# A minibinder against stage III sporulation protein D

The surface we are looking at is a largely helical face of stage III sporulation protein D from Oscillospiraceae, where charged, polar and nonpolar side chains lie close together. A 72-residue minibinder covers it with its second helix, its third helix and the loop between them.

Here is the target: MKERAVRLGEYIAEHGATVRSTARVFGISKSTVHKDISARLPAVQPALYEEVKAIIEKNKQERHIRGGMATKRKYAAQRQREQGR

And here is the starting binder: PSRFERALAELAKEAGMSKADYAELKMIYLMAEGNEEAIRDIKKVMKEKGISVELFKKLLEKYGIPTKVIDQ

Predicted complex (target, then binder):
Amino acid sequence: MKERAVRLGEYIAEHGATVRSTARVFGISKSTVHKDISARLPAVQPALYEEVKAIIEKNKQERHIRGGMATKRKYAAQRQREQGR
Amino acid sequence: PSRFERALAELAKEAGMSKADYAELKMIYLMAEGNEEAIRDIKKVMKEKGISVELFKKLLEKYGIPTKVIDQ
């Protein structure tokens, strides 16, 4: 039987879920999700915690890059070409 | 790392946070849907743990992060 912290970690990493949506799906508070992921998971399965943390960090960065950076990079490339004559 | 993450790292150092407390605050930031949500949730945890919210506010301001929500 998987412990709740493990189930939460796997769900978050797999779906790129927010703390709010994860809490709603599992029927628990946001505070419980934070404590399970940040305190319980590293105590129960430290290797999984590191994997989950890395995925969450990557997903946060990719969400911001995909939403805004890709568009701005296209405009920046156009400006460089025009400036180069 | 983001300006918010830099503020959190400096907070952890200056407040003498445990590794577990720092990890919890960082995870709150990473999972939040914006800086205002992160600040509200982190403030609650800091109050529970007795960590200086005033220091957190100063460090957010140092890194140019709006802090109006912290006073609410």
């Amino acid at each position: 039987m998987k412990e709740r912290a493990v189930r939460l970690g796997e769900y978050i990493a797999e779906h790129g879920a927010t703390v709010r949506s994860t809490a709603r799906v599992f029927g628990i508070s946001k505070s419980t999700v934070h404590k399970d992921i940040s305190a319980r998971l590293p105590a129960v399965q430290p290797a999984l915690y590191e994997e989950v943390k890395a995925i969450i960090e990557k997903n946060k960065q990719e969400r911001h890059i995909r939403g805004g950076m890709a568009t701005k990079r296209k405009y920046a490339a156009q400006r460089q070409r025009e400036q180069g004559r | 790392p983001s300006r918010f993450e830099r503020a959190l790292a400096e907070l952890a150092k200056e407040a003498g946070m445990s590794k577990a407390d720092y990890a919890e605050l960082k995870m709150i930031y990473l999972m939040a849907e914006g800086n205002e949500e992160a600040i509200r949730d982190i403030k609650k945890v800091m109050k529970e743990k007795g960590i200086s919210v005033e220091l957190f506010k100063k460090l957010l301001e140092k890194y140019g992060i709006p802090t109006k929500v912290i006073d609410q």

Every structure and outcome that follows is a computer prediction, and none is a laboratory measurement. A script chooses the substitutions, always in the binder, and each mutant is made from the running best and compared with it.

## Helix 2 and the adjoining loop

We begin with M27->L, in helix 2, where the methionine rests against the target's S38, K53 and I56. The substitution is predicted to be very harmful. The mutant has no reliable placement on the target, so we have no contacts to explain why.

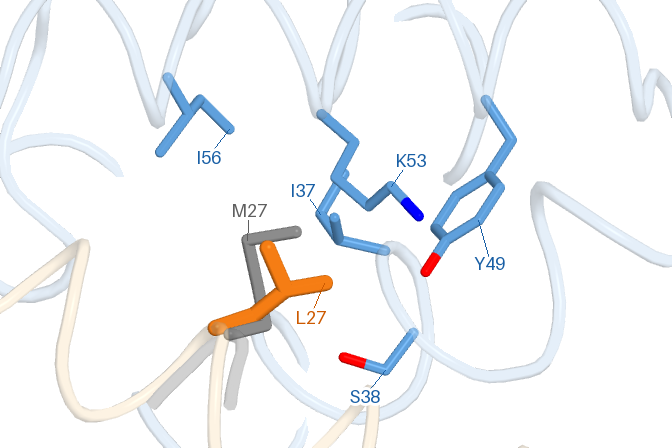
M27->L laid onto the earlier design's pose, with the old side chain gray, the new one orange, and target I37, S38, Y49, K53 and I56 blue. The close-ups each come from a single predicted structure, whose polar contacts are dashed; the description keeps to bonds found in a majority of the models.

One turn along, M31->D replaces a methionine that touches target V19, H34 and I56. This mutant is predicted to bind far more tightly, and becomes the running best. The aspartate hydrogen-bonds to the backbone of V19. The binder's own backbone now bonds to target R63 at positions 30 and 31, giving up its bonds to target K60. A short polar group probably anchors this spot more precisely than a flexible, greasy one.

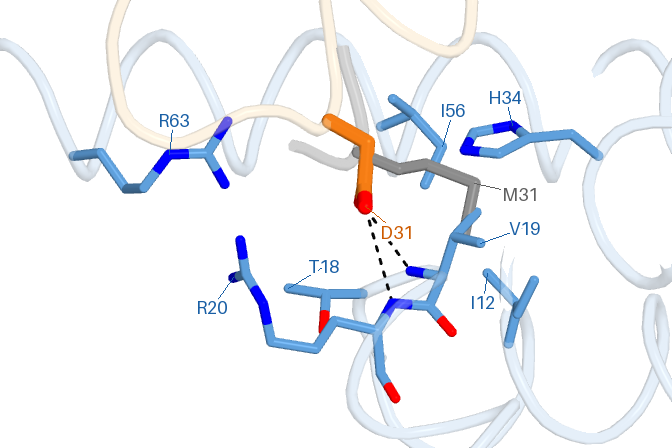
M31->D among target residues including T18, V19, R20, H34 and R63.

E24->A + E33->A removes two acids: E24 in helix 2 pairs with target K35, while E33 in the loop pairs with target R20 and touches R63. Together they are predicted to weaken binding greatly. No dependable complex emerges. Lost salt bridges are the likely cause, though we cannot say which matters more.

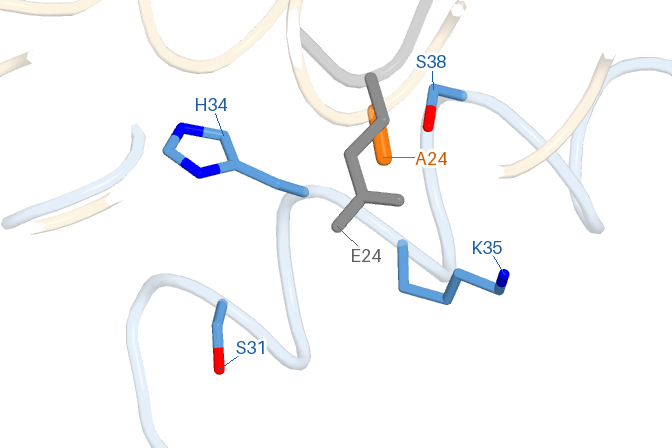
E24->A beside target S31, H34, K35 and S38.

Next comes M27->R, at a methionine that now lies against target H34, K53 and I56. It is predicted to be strongly deleterious. The binder's position becomes uncertain, plausibly because a positive charge fits poorly between nonpolar I56 and positive K53.

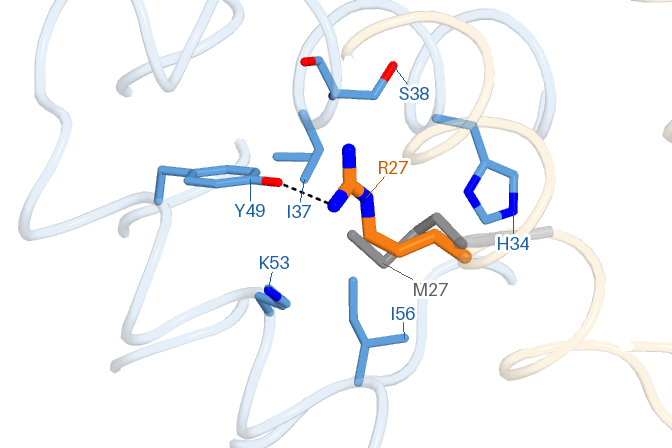
M27->R with target H34, I37, S38, Y49, K53 and I56.

M27->L replaces that same methionine, with its contacts to target H34, K53 and I56, in a binder that now carries D31. This time leucine is predicted to be helpful, and we keep it. It nestles against target I37, S38 and I56, while binder D31 gains contact with target H34. Only D31 separates this from our first mutant, so its anchoring may be what lets leucine fit.

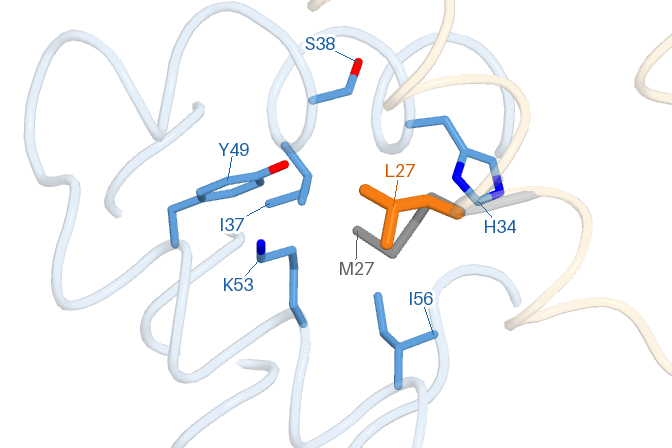
M27->L with target H34, I37, S38, Y49, K53 and I56.

L30->W enlarges a helix 2 residue that touches target K60 and bonds through its backbone to R63. The mutant is predicted to bind more weakly. Tryptophan keeps the bond and spreads across target K53, I56, E57 and K60, so the contacts do not explain the loss.

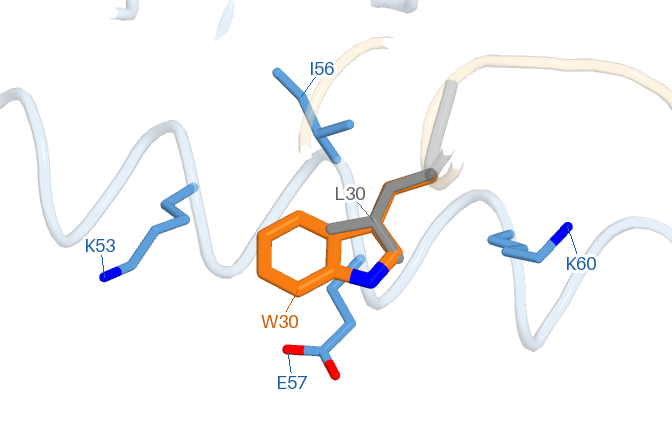
L30->W alongside target K53, I56, E57 and K60.

## The rim, helix 3 and the loop

In A20->S + M46->L, the helix 2 alanine only grazes target S38 and A39, and the helix 3 methionine has no lasting contact with the target. The pair is predicted to be beneficial, and both join the running best. Serine sits more firmly against A39, while leucine also stays off the target. The gain could come from that rim contact or from within the binder.

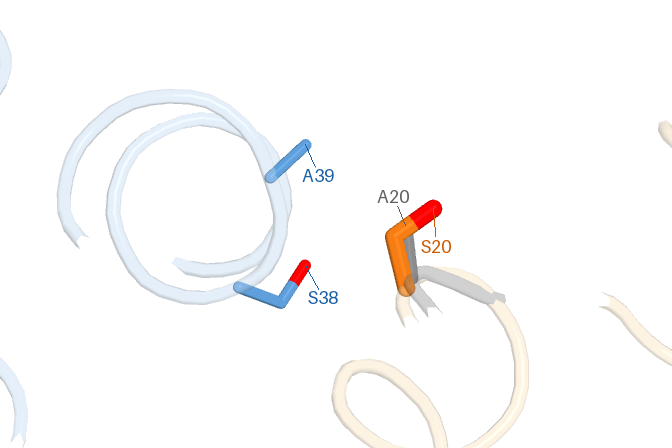
A20->S next to target S38 and A39.

E37->Q neutralizes a helix 3 glutamate that forms salt bridges with target R20 and K30. Binding is predicted to weaken sharply. Glutamine merely brushes K30. Since the two side chains are about the same size, the charge is probably what counts.

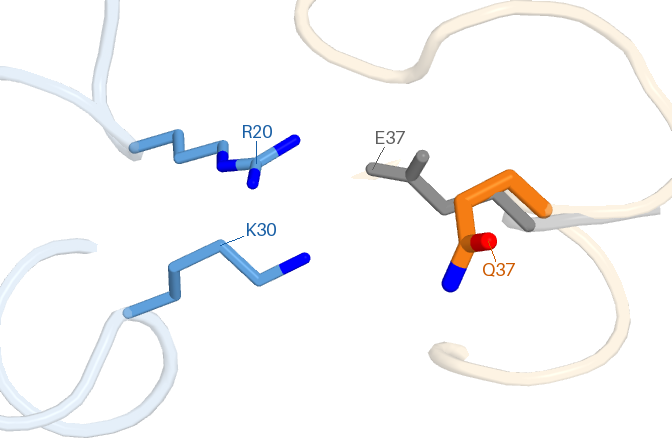
E37->Q facing target R20 and K30.

Now take K26->L + L30->W + A32->D. In helix 2, K26 makes no consistent target contact and L30 touches target E57 and K60; both L30 and the loop's A32 bond to target R63 through their backbones. The combination is predicted to strengthen binding, and all three are carried forward. D32 forms a salt bridge with target K30, W30 covers target K53, I56, E57 and K60, and L26 remains off the interface. Tryptophan alone was unfavorable earlier, so the new bridge is a tempting explanation, but no mutant isolates it.

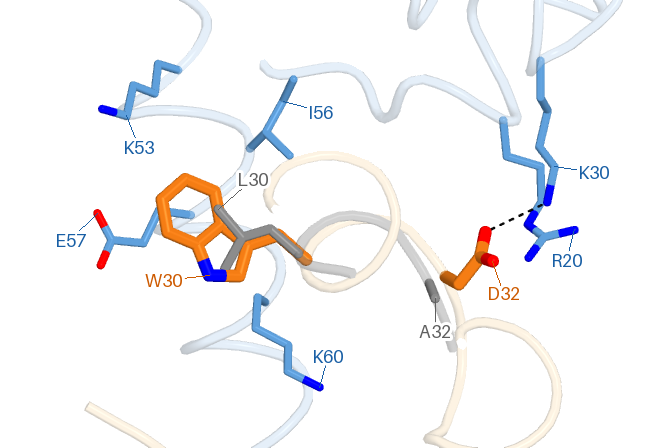
L30->W + A32->D with target R20, K30, K53, I56, E57 and K60.

## Along the face of helix 2

S20->W + W30->Q changes the serine beside target A39 and the tryptophan lying across target K53, I56, E57 and K60. This is predicted to be highly deleterious. W20 reaches target A39 and P42, but Q30 retains only the backbone bond to R63, and binder L27 loses target K53. Losing the broad aromatic surface seems a likely cost, although bulk at position 20 may contribute.

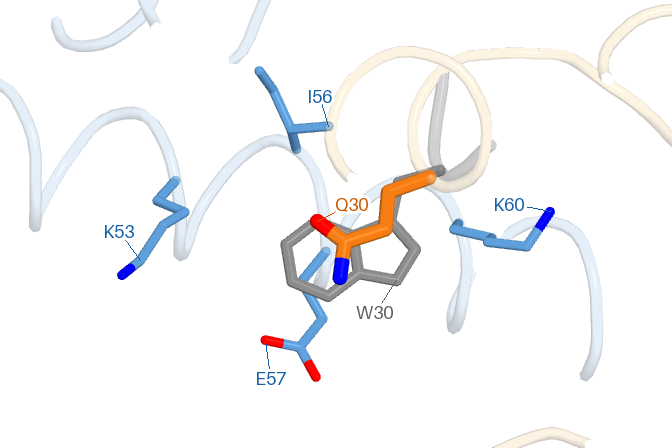
W30->Q alongside target K53, I56, E57 and K60.

With A23->Y + I28->Y, we replace an alanine that skims target S38 and Y49 and an isoleucine that leans on target H34. The mutant is predicted to bind much more weakly. It finds no convincing arrangement on the target, perhaps because there is too little room for one or both rings.

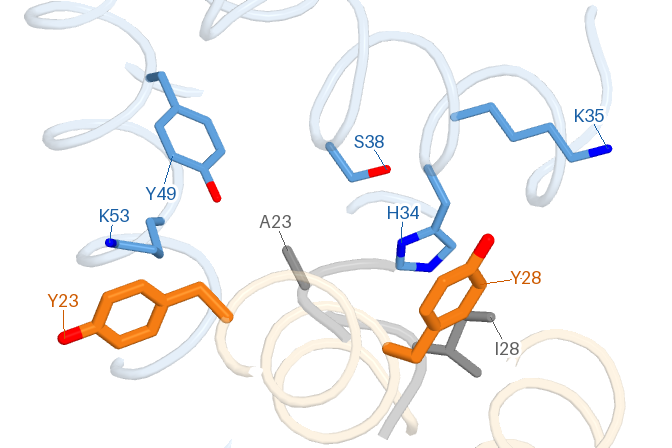
A23->Y + I28->Y among target H34, K35, S38, Y49 and K53.

## Helix 3 and its neighbors

E48->R reverses the charge of a helix 3 residue paired with target K35. The reversal is predicted to do considerable harm. Arginine puts a positive charge near that lysine, and binder D32 and D41 both lose their bridges to target K30. Local repulsion appears to unsettle other parts of the interface.

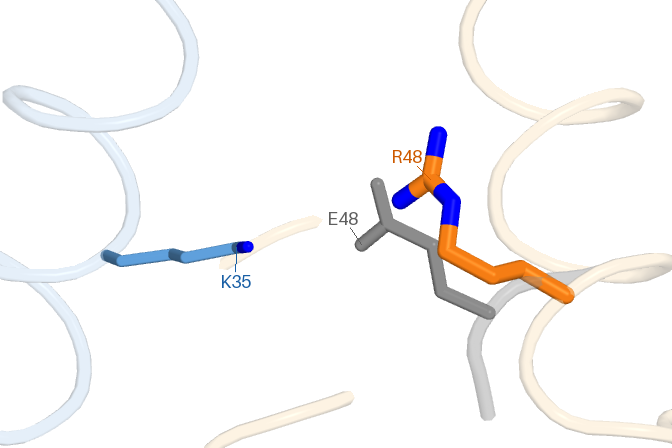
E48->R near target K35.

A23->G + E37->V + D41->S alters the alanine lightly touching target S38 and Y49, along with two helix 3 acids: E37 pairs with target R20 and K30, and D41 with K30. Predicted binding is far weaker. Glycine keeps the light contact, but neither valine nor serine engages the target steadily. The missing charges probably matter, as with E37->Q, and glycine may also loosen helix 2.

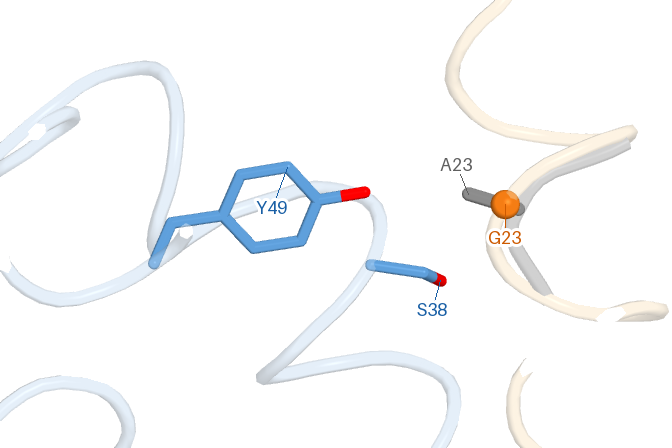
A23->G next to target S38 and Y49.

## Across both helices and the loop

In I28->T + D32->N, the isoleucine lies against target H34 and the aspartate pairs with target K30. These substitutions are predicted to be severely harmful. The complex can no longer be modelled with confidence. Both roughly preserve size, which points to lost nonpolar surface, lost charge, or both.

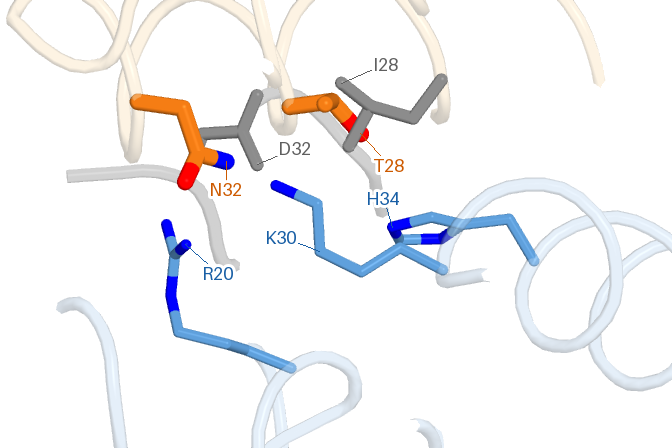
I28->T + D32->N laid onto the earlier design's pose, with target R20, K30 and H34.

S20->E + N35->Y changes the serine against target A39 and a helix 3 asparagine with no stable target contact. The pair is predicted to be neutral, and the running best stays as it is. Glutamate still touches A39 and tyrosine finds no partner, suggesting some freedom at these peripheral sites.

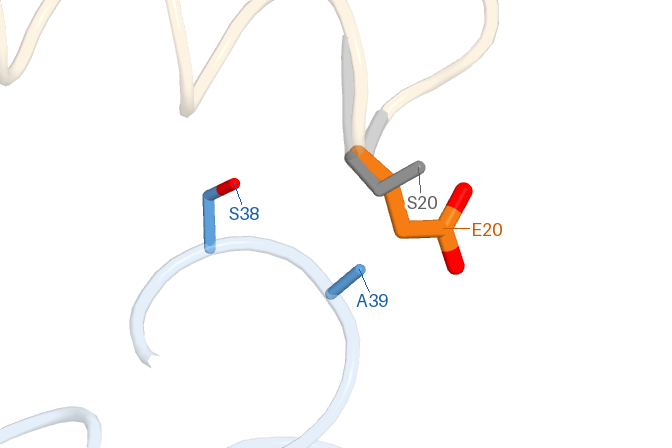
S20->E next to target S38 and A39.

L27->F + E37->K + V45->A involves the leucine against target S38, K53 and I56, the glutamate bridging target R20 and K30, and a helix 3 valine just reaching target K35. The set is predicted to weaken binding substantially. Phenylalanine adds target I37 and Y49, but K37 brings like charge close to K30, A45 makes no lasting contact, and binder E24 loses its bridge to K35. The charge reversal is a natural suspect, given the other mutants at position 37, though the three effects cannot be separated.

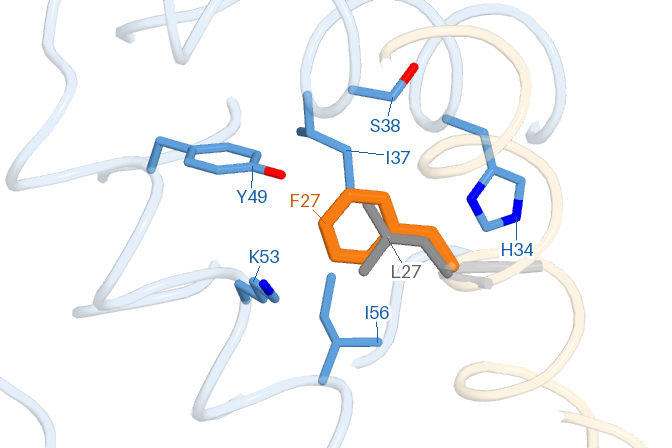
L27->F with target H34, I37, S38, Y49, K53 and I56.

## The whole interface

The overall best carries A20->S + K26->L + M27->L + L30->W + M31->D + A32->D + M46->L, and is predicted to bind far more tightly than the starting binder.

Its sequence is: PSRFERALAELAKEAGMSKSDYAELLLIYWDDEGNEEAIRDIKKVLKEKGISVELFKKLLEKYGIPTKVIDQ

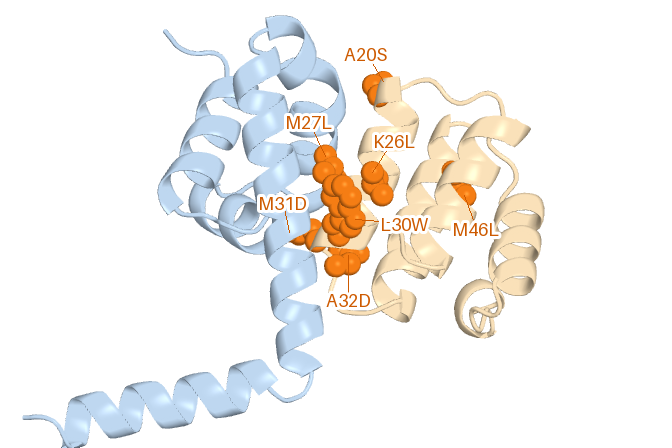
The final complex, with the target pale blue, the binder pale orange, and side chains that differ from the start as orange spheres.

So what does this target want? The predictions favor an aspartate at binder position 31, which in the final design hydrogen-bonds to the backbone of target V19 and R20. They also favor acids facing the target's basic residues: binder E33 and E37 for R20; D32, E37 and D41 for K30; and E24 and E48 for K35. The evidence is cleanest at positions 31, 37 and 48, each changed alone.

Beside those charges, they favor a nonpolar face on helix 2. That means leucine at 27 against target I56, provided D31 is present, and isoleucine at 28 against target H34. Tryptophan at 30 covers the target helix from K53 to K60, though it is favored only in the company of other substitutions. Positions 20 and 35 look more tolerant.

The predictions argue against neutralizing or reversing the interface acids, against arginine at 27, and against large rings at 23 and 28 together. They also show that a substitution's value can change with its neighbors, so each one has to be judged in the design that carries it.